Designing a minibinder against a VRR-NUC domain-containing protein

The target was a VRR-NUC domain-containing protein: MTEAQLQQQMVIEFRNNYKGLIFAVPNGGSRNPIEAKNLKLTGSLAGVSDLIVIQQNRIIFVEVKIEKGIQSDAQIKFQNNVELLGFDYFLVRSLEEFKAIL

The starting binder was: GKSLKQLEVEYAVELRYLLKELNLYEIEAEEYMAEYKELKGESKGDKKEIKLSKDLAKYYEREAKRTFKRAKKVVKKMRKELKEQEKKENQ

The two are predicted to dock like this:
């Protein structure tokens, strides 16, 4: 099972069985205006979580990992900033773990 | 007016964008600061390289600080508006 397949299962499960909204964060899009000097900032280096879940009065950032996958330094920094602003961040490795945080 | 769900989505999207920018600025600031310390501490690199790395580190630190302040303001506004809209919809 890939991270993308697990993520898809989570989205389907949420939309079928839970109230609220879930959406995947698009990878790609705008670069920093100085990106010509900072090529390593393109793509997935931003560390943004894979999913955002909105439930009644909750905005939750969810990172999806499979097996022994670990957060990158950028993902850890993103988690720290999310939590500093007062939001929940969860790393989940299975559909069951995802359901447990809902 | 906008529904509670519309407001939540709009704020989540805006905050995600600000958090992405913040994360990128902090990474750049840390990388240029590390470069500056390496060049200065070991007396490597010429004077212009040392000054440039320091100036870039400071630039990105200021951008990160500005972005974090914007994110805090958005969170404050979001919590107020979501609370007010929730009250209307629960009547």
């Amino acid at each position: 099972m890939t991270e993308a397949q697990l993520q898809q299962q989570m989205v389907i499960e949420f939309r079928n069985n839970y109230k609220g909204l879930i959406f995947a964060v698009p990878n790609g899009g705008s670069r920093n205006p100085i990106e010509a000097k900072n090529l390593k900032l393109t793509g997935s280096l931003a560390g943004v979580s894979d999913l955002i879940v909105i439930q009644q009065n909750r905005i939750i950032f969810v990172e999806v990992k499979i097996e022994k996958g670990i957060q990158s330094d950028a993902q850890i920094k993103f988690q720290n900033n999310v939590e500093l602003l007062g939001f929940d961040y969860f790393l989940v490795r299975s559909l069951e773990e995802f359901k447990a945080i809902l | 007016g906008k529904s509670l769900k519309q407001l939540e989505v709009e704020y989540a999207v805006e905050l995600r964008y600000l958090l992405k920018e913040l994360n990128l600025y902090e990474i750049e600031a840390e990388e240029y600061m590390a470069e500056y310390k390496e060049l200065k501490g070991e007396s490597k690199g010429d004077k212009k390289e040392i000054k440039l790395s320091k100036d870039l580190a400071k630039y990105y630190e200021r951008e990160a600080k500005r972005t974090f302040k914007r994110a805090k303001k958005v969170v404050k506004k979001m919590r107020k508006e979501l609370k007010e809209q929730e009250k209307k919809e629960n009547q």

All structures and binding outcomes here were computed, and none was measured in an assay.

Putting alanine in place of binder Glu8, lysine in place of Ala12, asparagine in place of Ile27 and glutamine in place of Val75 greatly weakened predicted binding relative to the start, which remained the reference, the best design so far. The original residues had touched target Ile54, Ile59, Ala74, Lys77, Leu85 and Phe87. Adding polar groups against this mostly hydrophobic surface may have been costly, but the variant could not be placed reliably.

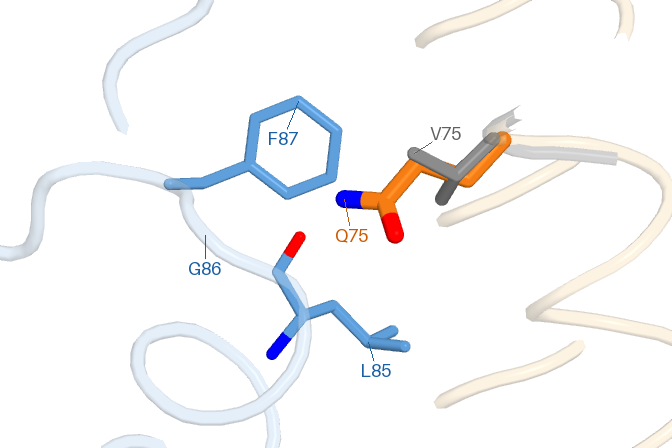
Glutamine in place of Val75, overlaid on the earlier pose near target Leu85 and Phe87, with the old side chain gray, the new orange and target residues blue. Throughout, dashed lines are the polar contacts of just the one model drawn; the text goes by what most predictions agree on, which may be fewer bonds.

For leucine in place of Ala71 with alanine in place of Val75, predicted affinity fell sharply, and the reference stood. Both original side chains had rested on target Leu85, and Val75 also on target Phe87. Crowding at one position or a gap at the other was plausible, though no dependable pose emerged to check either.

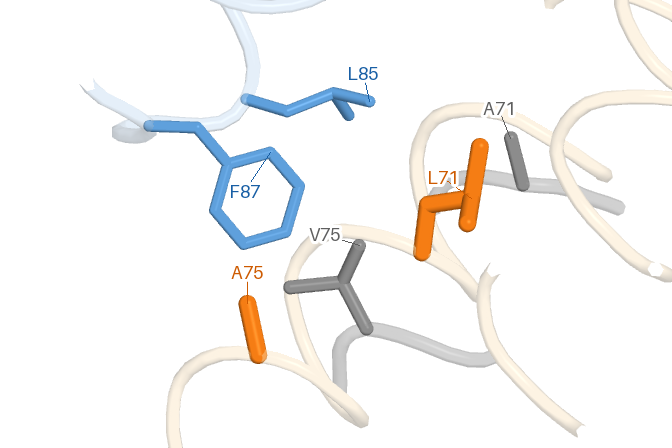
Leucine in place of Ala71 and alanine in place of Val75, near target Leu85 and Phe87.

Binding was modelled for isoleucine in place of Asn23 with valine in place of Met78, which hurt it badly. Binder Asn23 had hydrogen-bonded to the target backbone at Ala46, Ala74 and Phe78, which an isoleucine side chain cannot do, while binder Met78 had touched target Phe87. Either change might have explained the result, and the variant, its pose uncertain, was dropped.

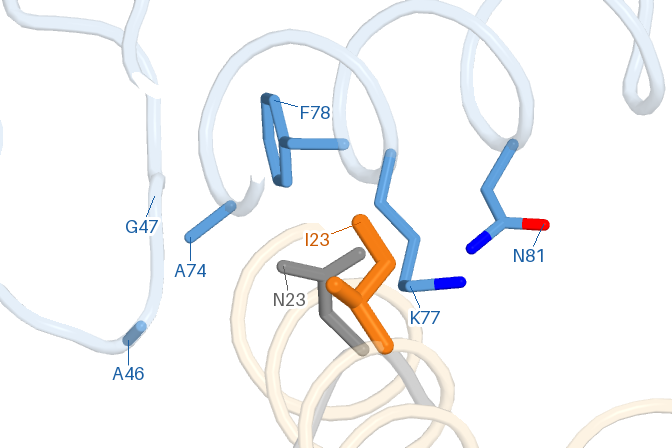
Isoleucine in place of Asn23, overlaid on the earlier pose near target Ala46, Ala74 and Phe78.

With tyrosine in place of Glu8, predicted binding was enhanced, and this variant became the reference. The glutamate, on the binder's first helix, had touched only target Ile54. Tyrosine also reached target Ile59 and Asn57, hydrogen-bonding to the latter's backbone. Its ring probably covered the two isoleucines better than a carboxylate could.

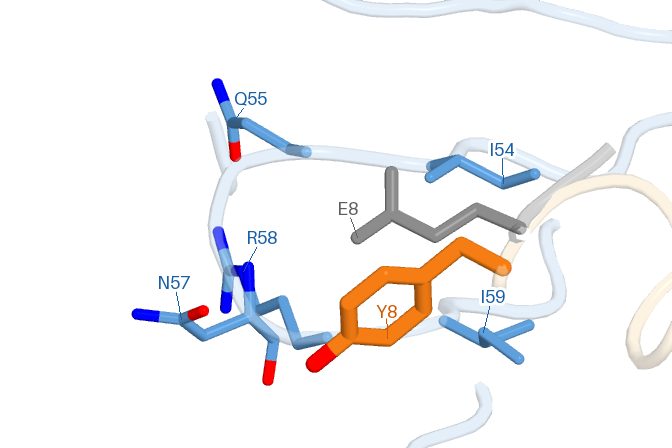
Tyrosine in place of Glu8, near target Ile54, Asn57 and Ile59.

Serine in place of Phe68 greatly weakened predicted binding and was not kept. The phenylalanine, on the binder's second helix, had lain against target Leu84 and Leu85. No trustworthy pose was found, but a small polar side chain presumably could not replace that hydrophobic cover.

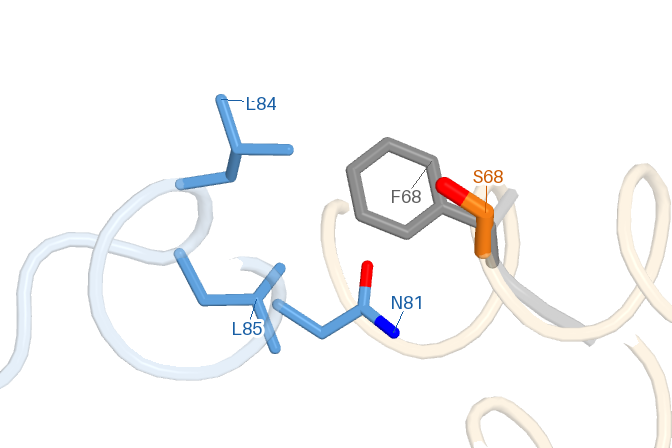
Serine in place of Phe68, overlaid on the earlier pose near target Leu84 and Leu85.

For glutamine in place of Tyr8 with methionine in place of Leu19, predicted affinity fell, leaving the reference unchanged. Glutamine retained only the contact with target Ile54. Methionine still met target Phe78, Asn81, Val82 and Leu85 but missed target Phe61. Thinner packing at either site could have been responsible.

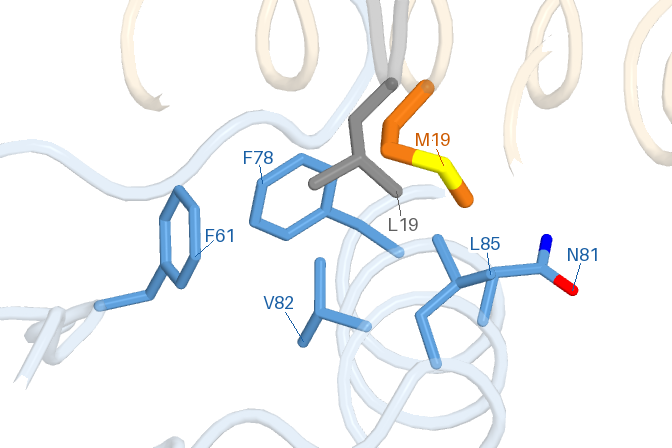
Methionine in place of Leu19, near target Phe61, Phe78, Val82 and Leu85.

Binding was modelled for arginine in place of Glu26 with tyrosine in place of Phe68, which hurt it severely, so neither was kept. Binder Glu26 had hydrogen-bonded to target Asn81. Arginine might have been repelled by target Lys77, or tyrosine's hydroxyl might have suited target Leu84 and Leu85 poorly. Without a reliable pose, both ideas remained conjecture.

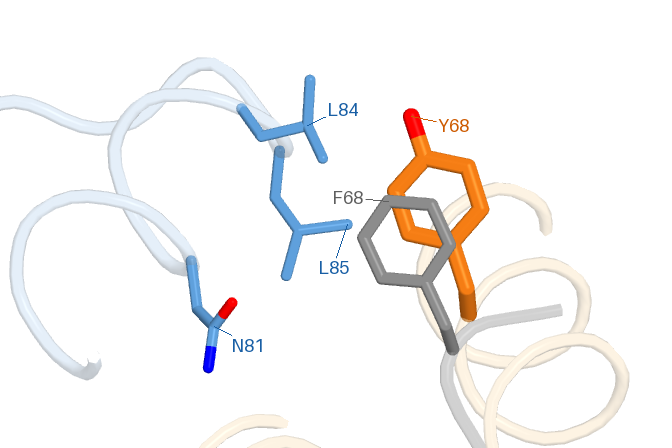
Tyrosine in place of Phe68, near target Asn81, Leu84 and Leu85.

With tyrosine in place of Arg16 and arginine in place of Glu31, predicted binding was greatly enhanced, and both entered the reference. Binder Arg16 had touched target Val48 and Ile52. Tyrosine nestled among target Val25, Ile52, Phe61 and Phe78 and hydrogen-bonded to target Asp50 and the Pro26 backbone, while binder Lys20 gained a salt bridge to that aspartate. Position 31 made no lasting contact, so the likelier contributor was tyrosine, whose ring and hydroxyl matched a hydrophobic site with polar partners, although it was not tested alone.

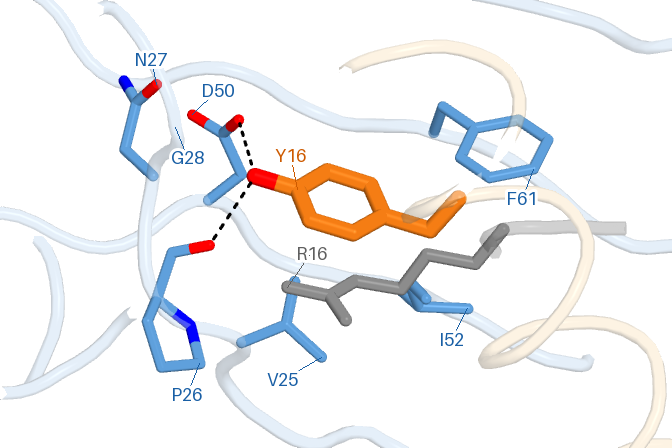
Tyrosine in place of Arg16, near target Val25, Pro26, Asp50, Ile52 and Phe61.

Glutamate in place of Lys5, valine in place of Leu22, glutamate in place of Leu24 and glutamine in place of Glu26 together improved predicted binding, and all joined the reference. Glutamine preserved the hydrogen bond to target Asn81 and added packing against target Lys77. Position 5 still touched target Leu21, valine only grazed target Asn81, and position 24 stayed off the interface. Binder Tyr17 also gained a hydrogen bond to the target Pro26 backbone. No single edit could be credited.

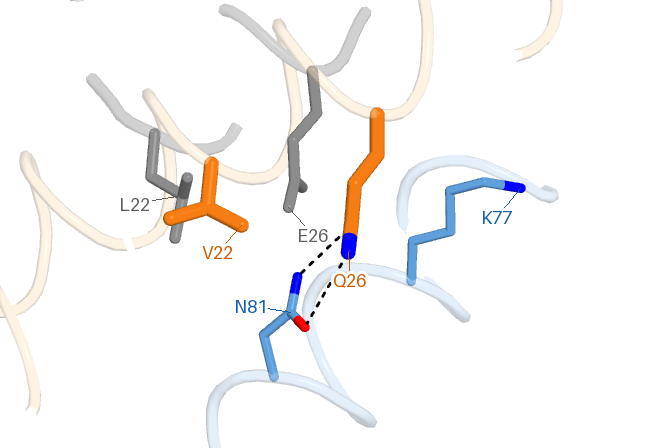
Glutamine in place of Glu26 and valine in place of Leu22, near target Lys77 and Asn81.

For isoleucine in place of Val9 with methionine in place of Val75, predicted affinity declined, and the reference held. Isoleucine stayed on target Phe23 but traded target Ala36 and Ile54 for Leu21 and Lys40. Methionine kept valine's partners, while binder Ala71 lost target Leu85. The extra bulk may have disturbed a close fit.

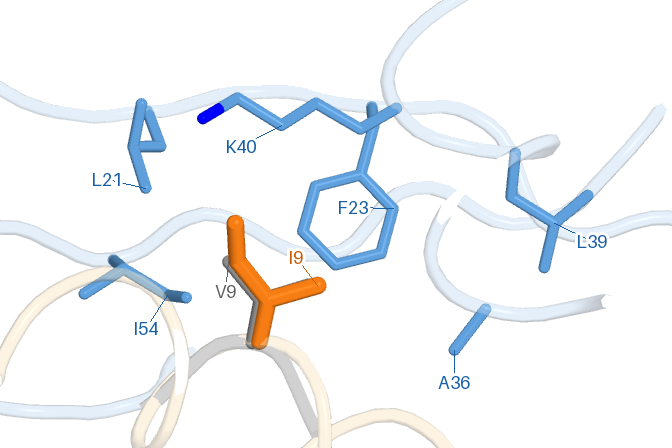
Isoleucine in place of Val9, near target Leu21, Phe23, Ala36, Lys40 and Ile54.

Binding was modelled for serine in place of Tyr8, phenylalanine in place of Val9, alanine in place of Tyr16 and isoleucine in place of Lys20, which neither clearly helped nor hurt, so the reference stayed. Most contacts of both tyrosines vanished, as did the lysine's salt bridges to target Asp50 and Glu63. Phenylalanine met target Leu21 and Phe23, isoleucine met target Val48, and binder Asn23 regained a hydrogen bond to the target Ala46 backbone. These may have compensated, but the contacts did not fully explain the tie.

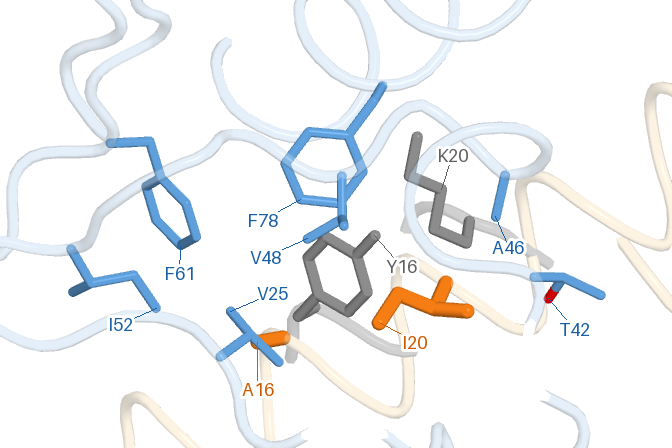
Alanine in place of Tyr16 and isoleucine in place of Lys20, near target Val25, Val48 and Phe78.

With proline in place of Leu15, predicted binding was reduced, and the edit was discarded. Contact with target Phe87 survived, but binder Tyr17 lost its hydrogen bond to target Pro26, and binder Lys20 its salt bridge to target Glu63. Proline lacks the backbone amide hydrogen that helices rely on, so it may have distorted the first helix.

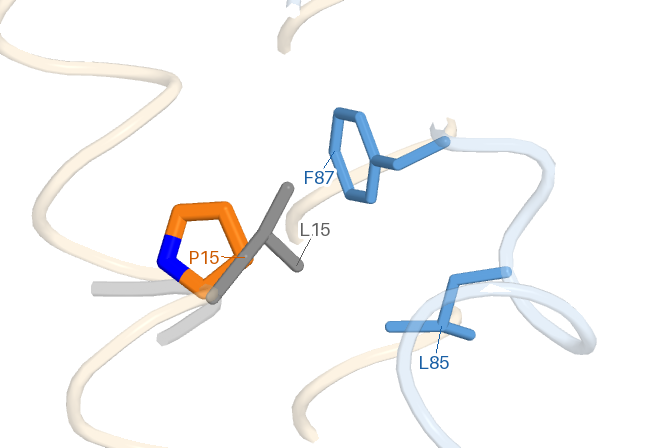
Proline in place of Leu15, near target Leu85 and Phe87.

Asparagine in place of Glu86 had essentially no effect on predicted binding and was not adopted. The glutamate, late in the second helix, had only brushed target Asn57, and asparagine found no steady partner, so little was apparently at stake.

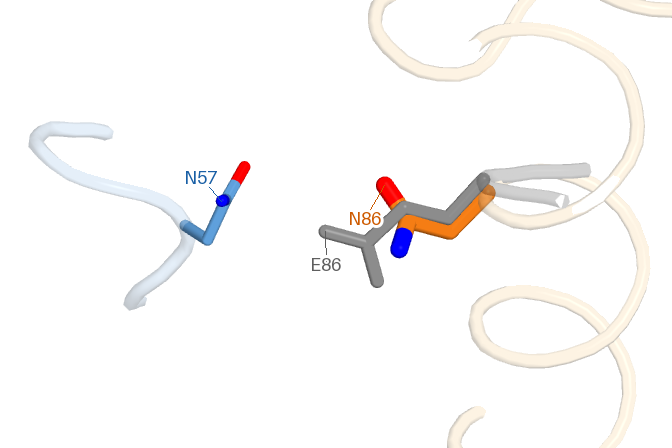
Asparagine in place of Glu86, near target Asn57.

For lysine in place of Glu5, glutamine in place of Tyr8, serine in place of Asn23 and glutamate in place of binder Lys77, predicted affinity stayed about level, and the reference remained. Either charge at position 5 touched target Leu21, and binder position 77 lay outside the interface. Glutamine lost target Asn57 and Ile59, while serine gave up the hydrogen bond to target Ala74 but touched target Lys77 and Phe78. New packing by binder Val22 and Ile27 may have offset the losses.

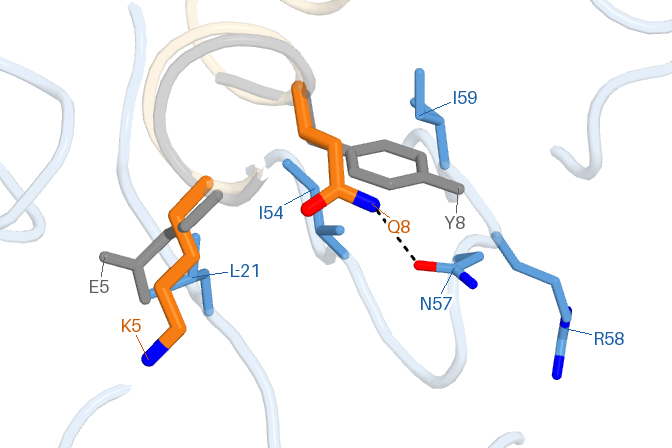
Glutamine in place of Tyr8 and lysine in place of Glu5, near target Leu21, Ile54, Asn57 and Ile59.

Binding was modelled for threonine in place of Tyr8, methionine in place of Gln26, leucine in place of Val75 and arginine in place of Glu86, which hurt it greatly, and none was retained. Threonine lost target Asn57, which arginine merely skimmed, and methionine lost the hydrogen bond to target Asn81. Leucine kept valine's partners, but binder Ala71 parted from target Leu85. These modest changes did not clearly account for so large a drop.

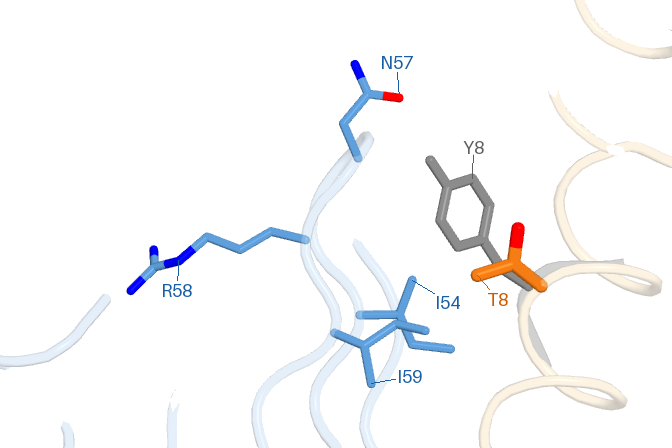
Threonine in place of Tyr8, near target Ile54, Asn57 and Ile59.

With arginine in place of Tyr17 and threonine in place of Lys20, predicted binding was reduced, and the reference stood. Arginine lost tyrosine's contacts with target Pro26 and Gly29. Threonine touched target Val48 but, being uncharged, could not form salt bridges to target Asp50 and Glu63. The binder shifted, and its Tyr16 lost the hydrogen bond to target Asp50, suggesting that these polar contacts had supported one another.

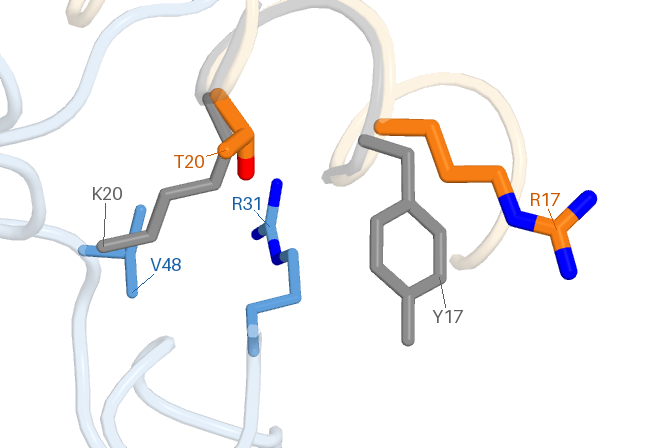
Arginine in place of Tyr17 and threonine in place of Lys20, near target Arg31 and Val48, with the old binder overlaid on the new pose.

The best design overall carried Glu5, Tyr8, Tyr16, Val22, Glu24, Gln26 and Arg31, and was predicted to bind far better than the start, through a confidently modelled interface: GKSLEQLYVEYAVELYYLLKEVNEYQIEAERYMAEYKELKGESKGDKKEIKLSKDLAKYYEREAKRTFKRAKKVVKKMRKELKEQEKKENQ

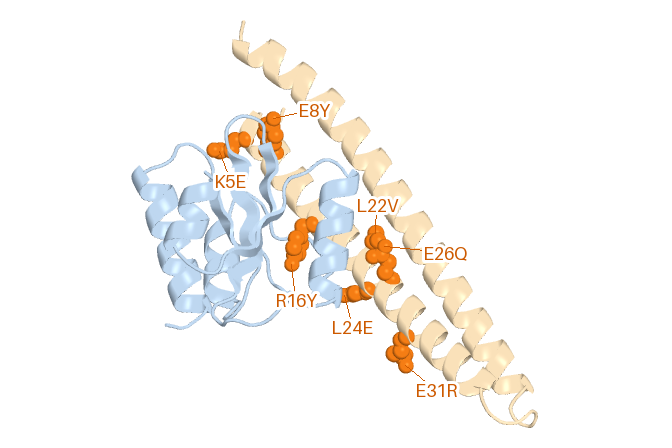
The final complex, with the target pale blue, the binder pale orange and side chains that differ from the start as orange spheres.

Overall, the predictions favored hydrophobic packing edged with polar contacts. On the binder's first helix, that meant Tyr8 over target Ile54 and Ile59, Tyr16 among target Val25, Ile52, Phe61 and Phe78, and nonpolar residues at binder positions 9, 12, 13, 15 and 19. Polar links ran from binder Tyr17 to the target Pro26 backbone, Lys20 to target Asp50 and Glu63, Asn23 to the target Ala74 backbone, and Gln26 to target Asn81. Binder positions 8, 9, 16, 20 and 23 nevertheless tolerated replacement in some combinations.

On the second helix, the predictions favored Phe68, a small Ala71 and a compact Val75 against the patch formed by target Leu84, Leu85 and Phe87. They argued most directly against serine at binder position 68 and proline at 15. Every variant that replaced binder Val75 also fared worse, though always alongside other edits.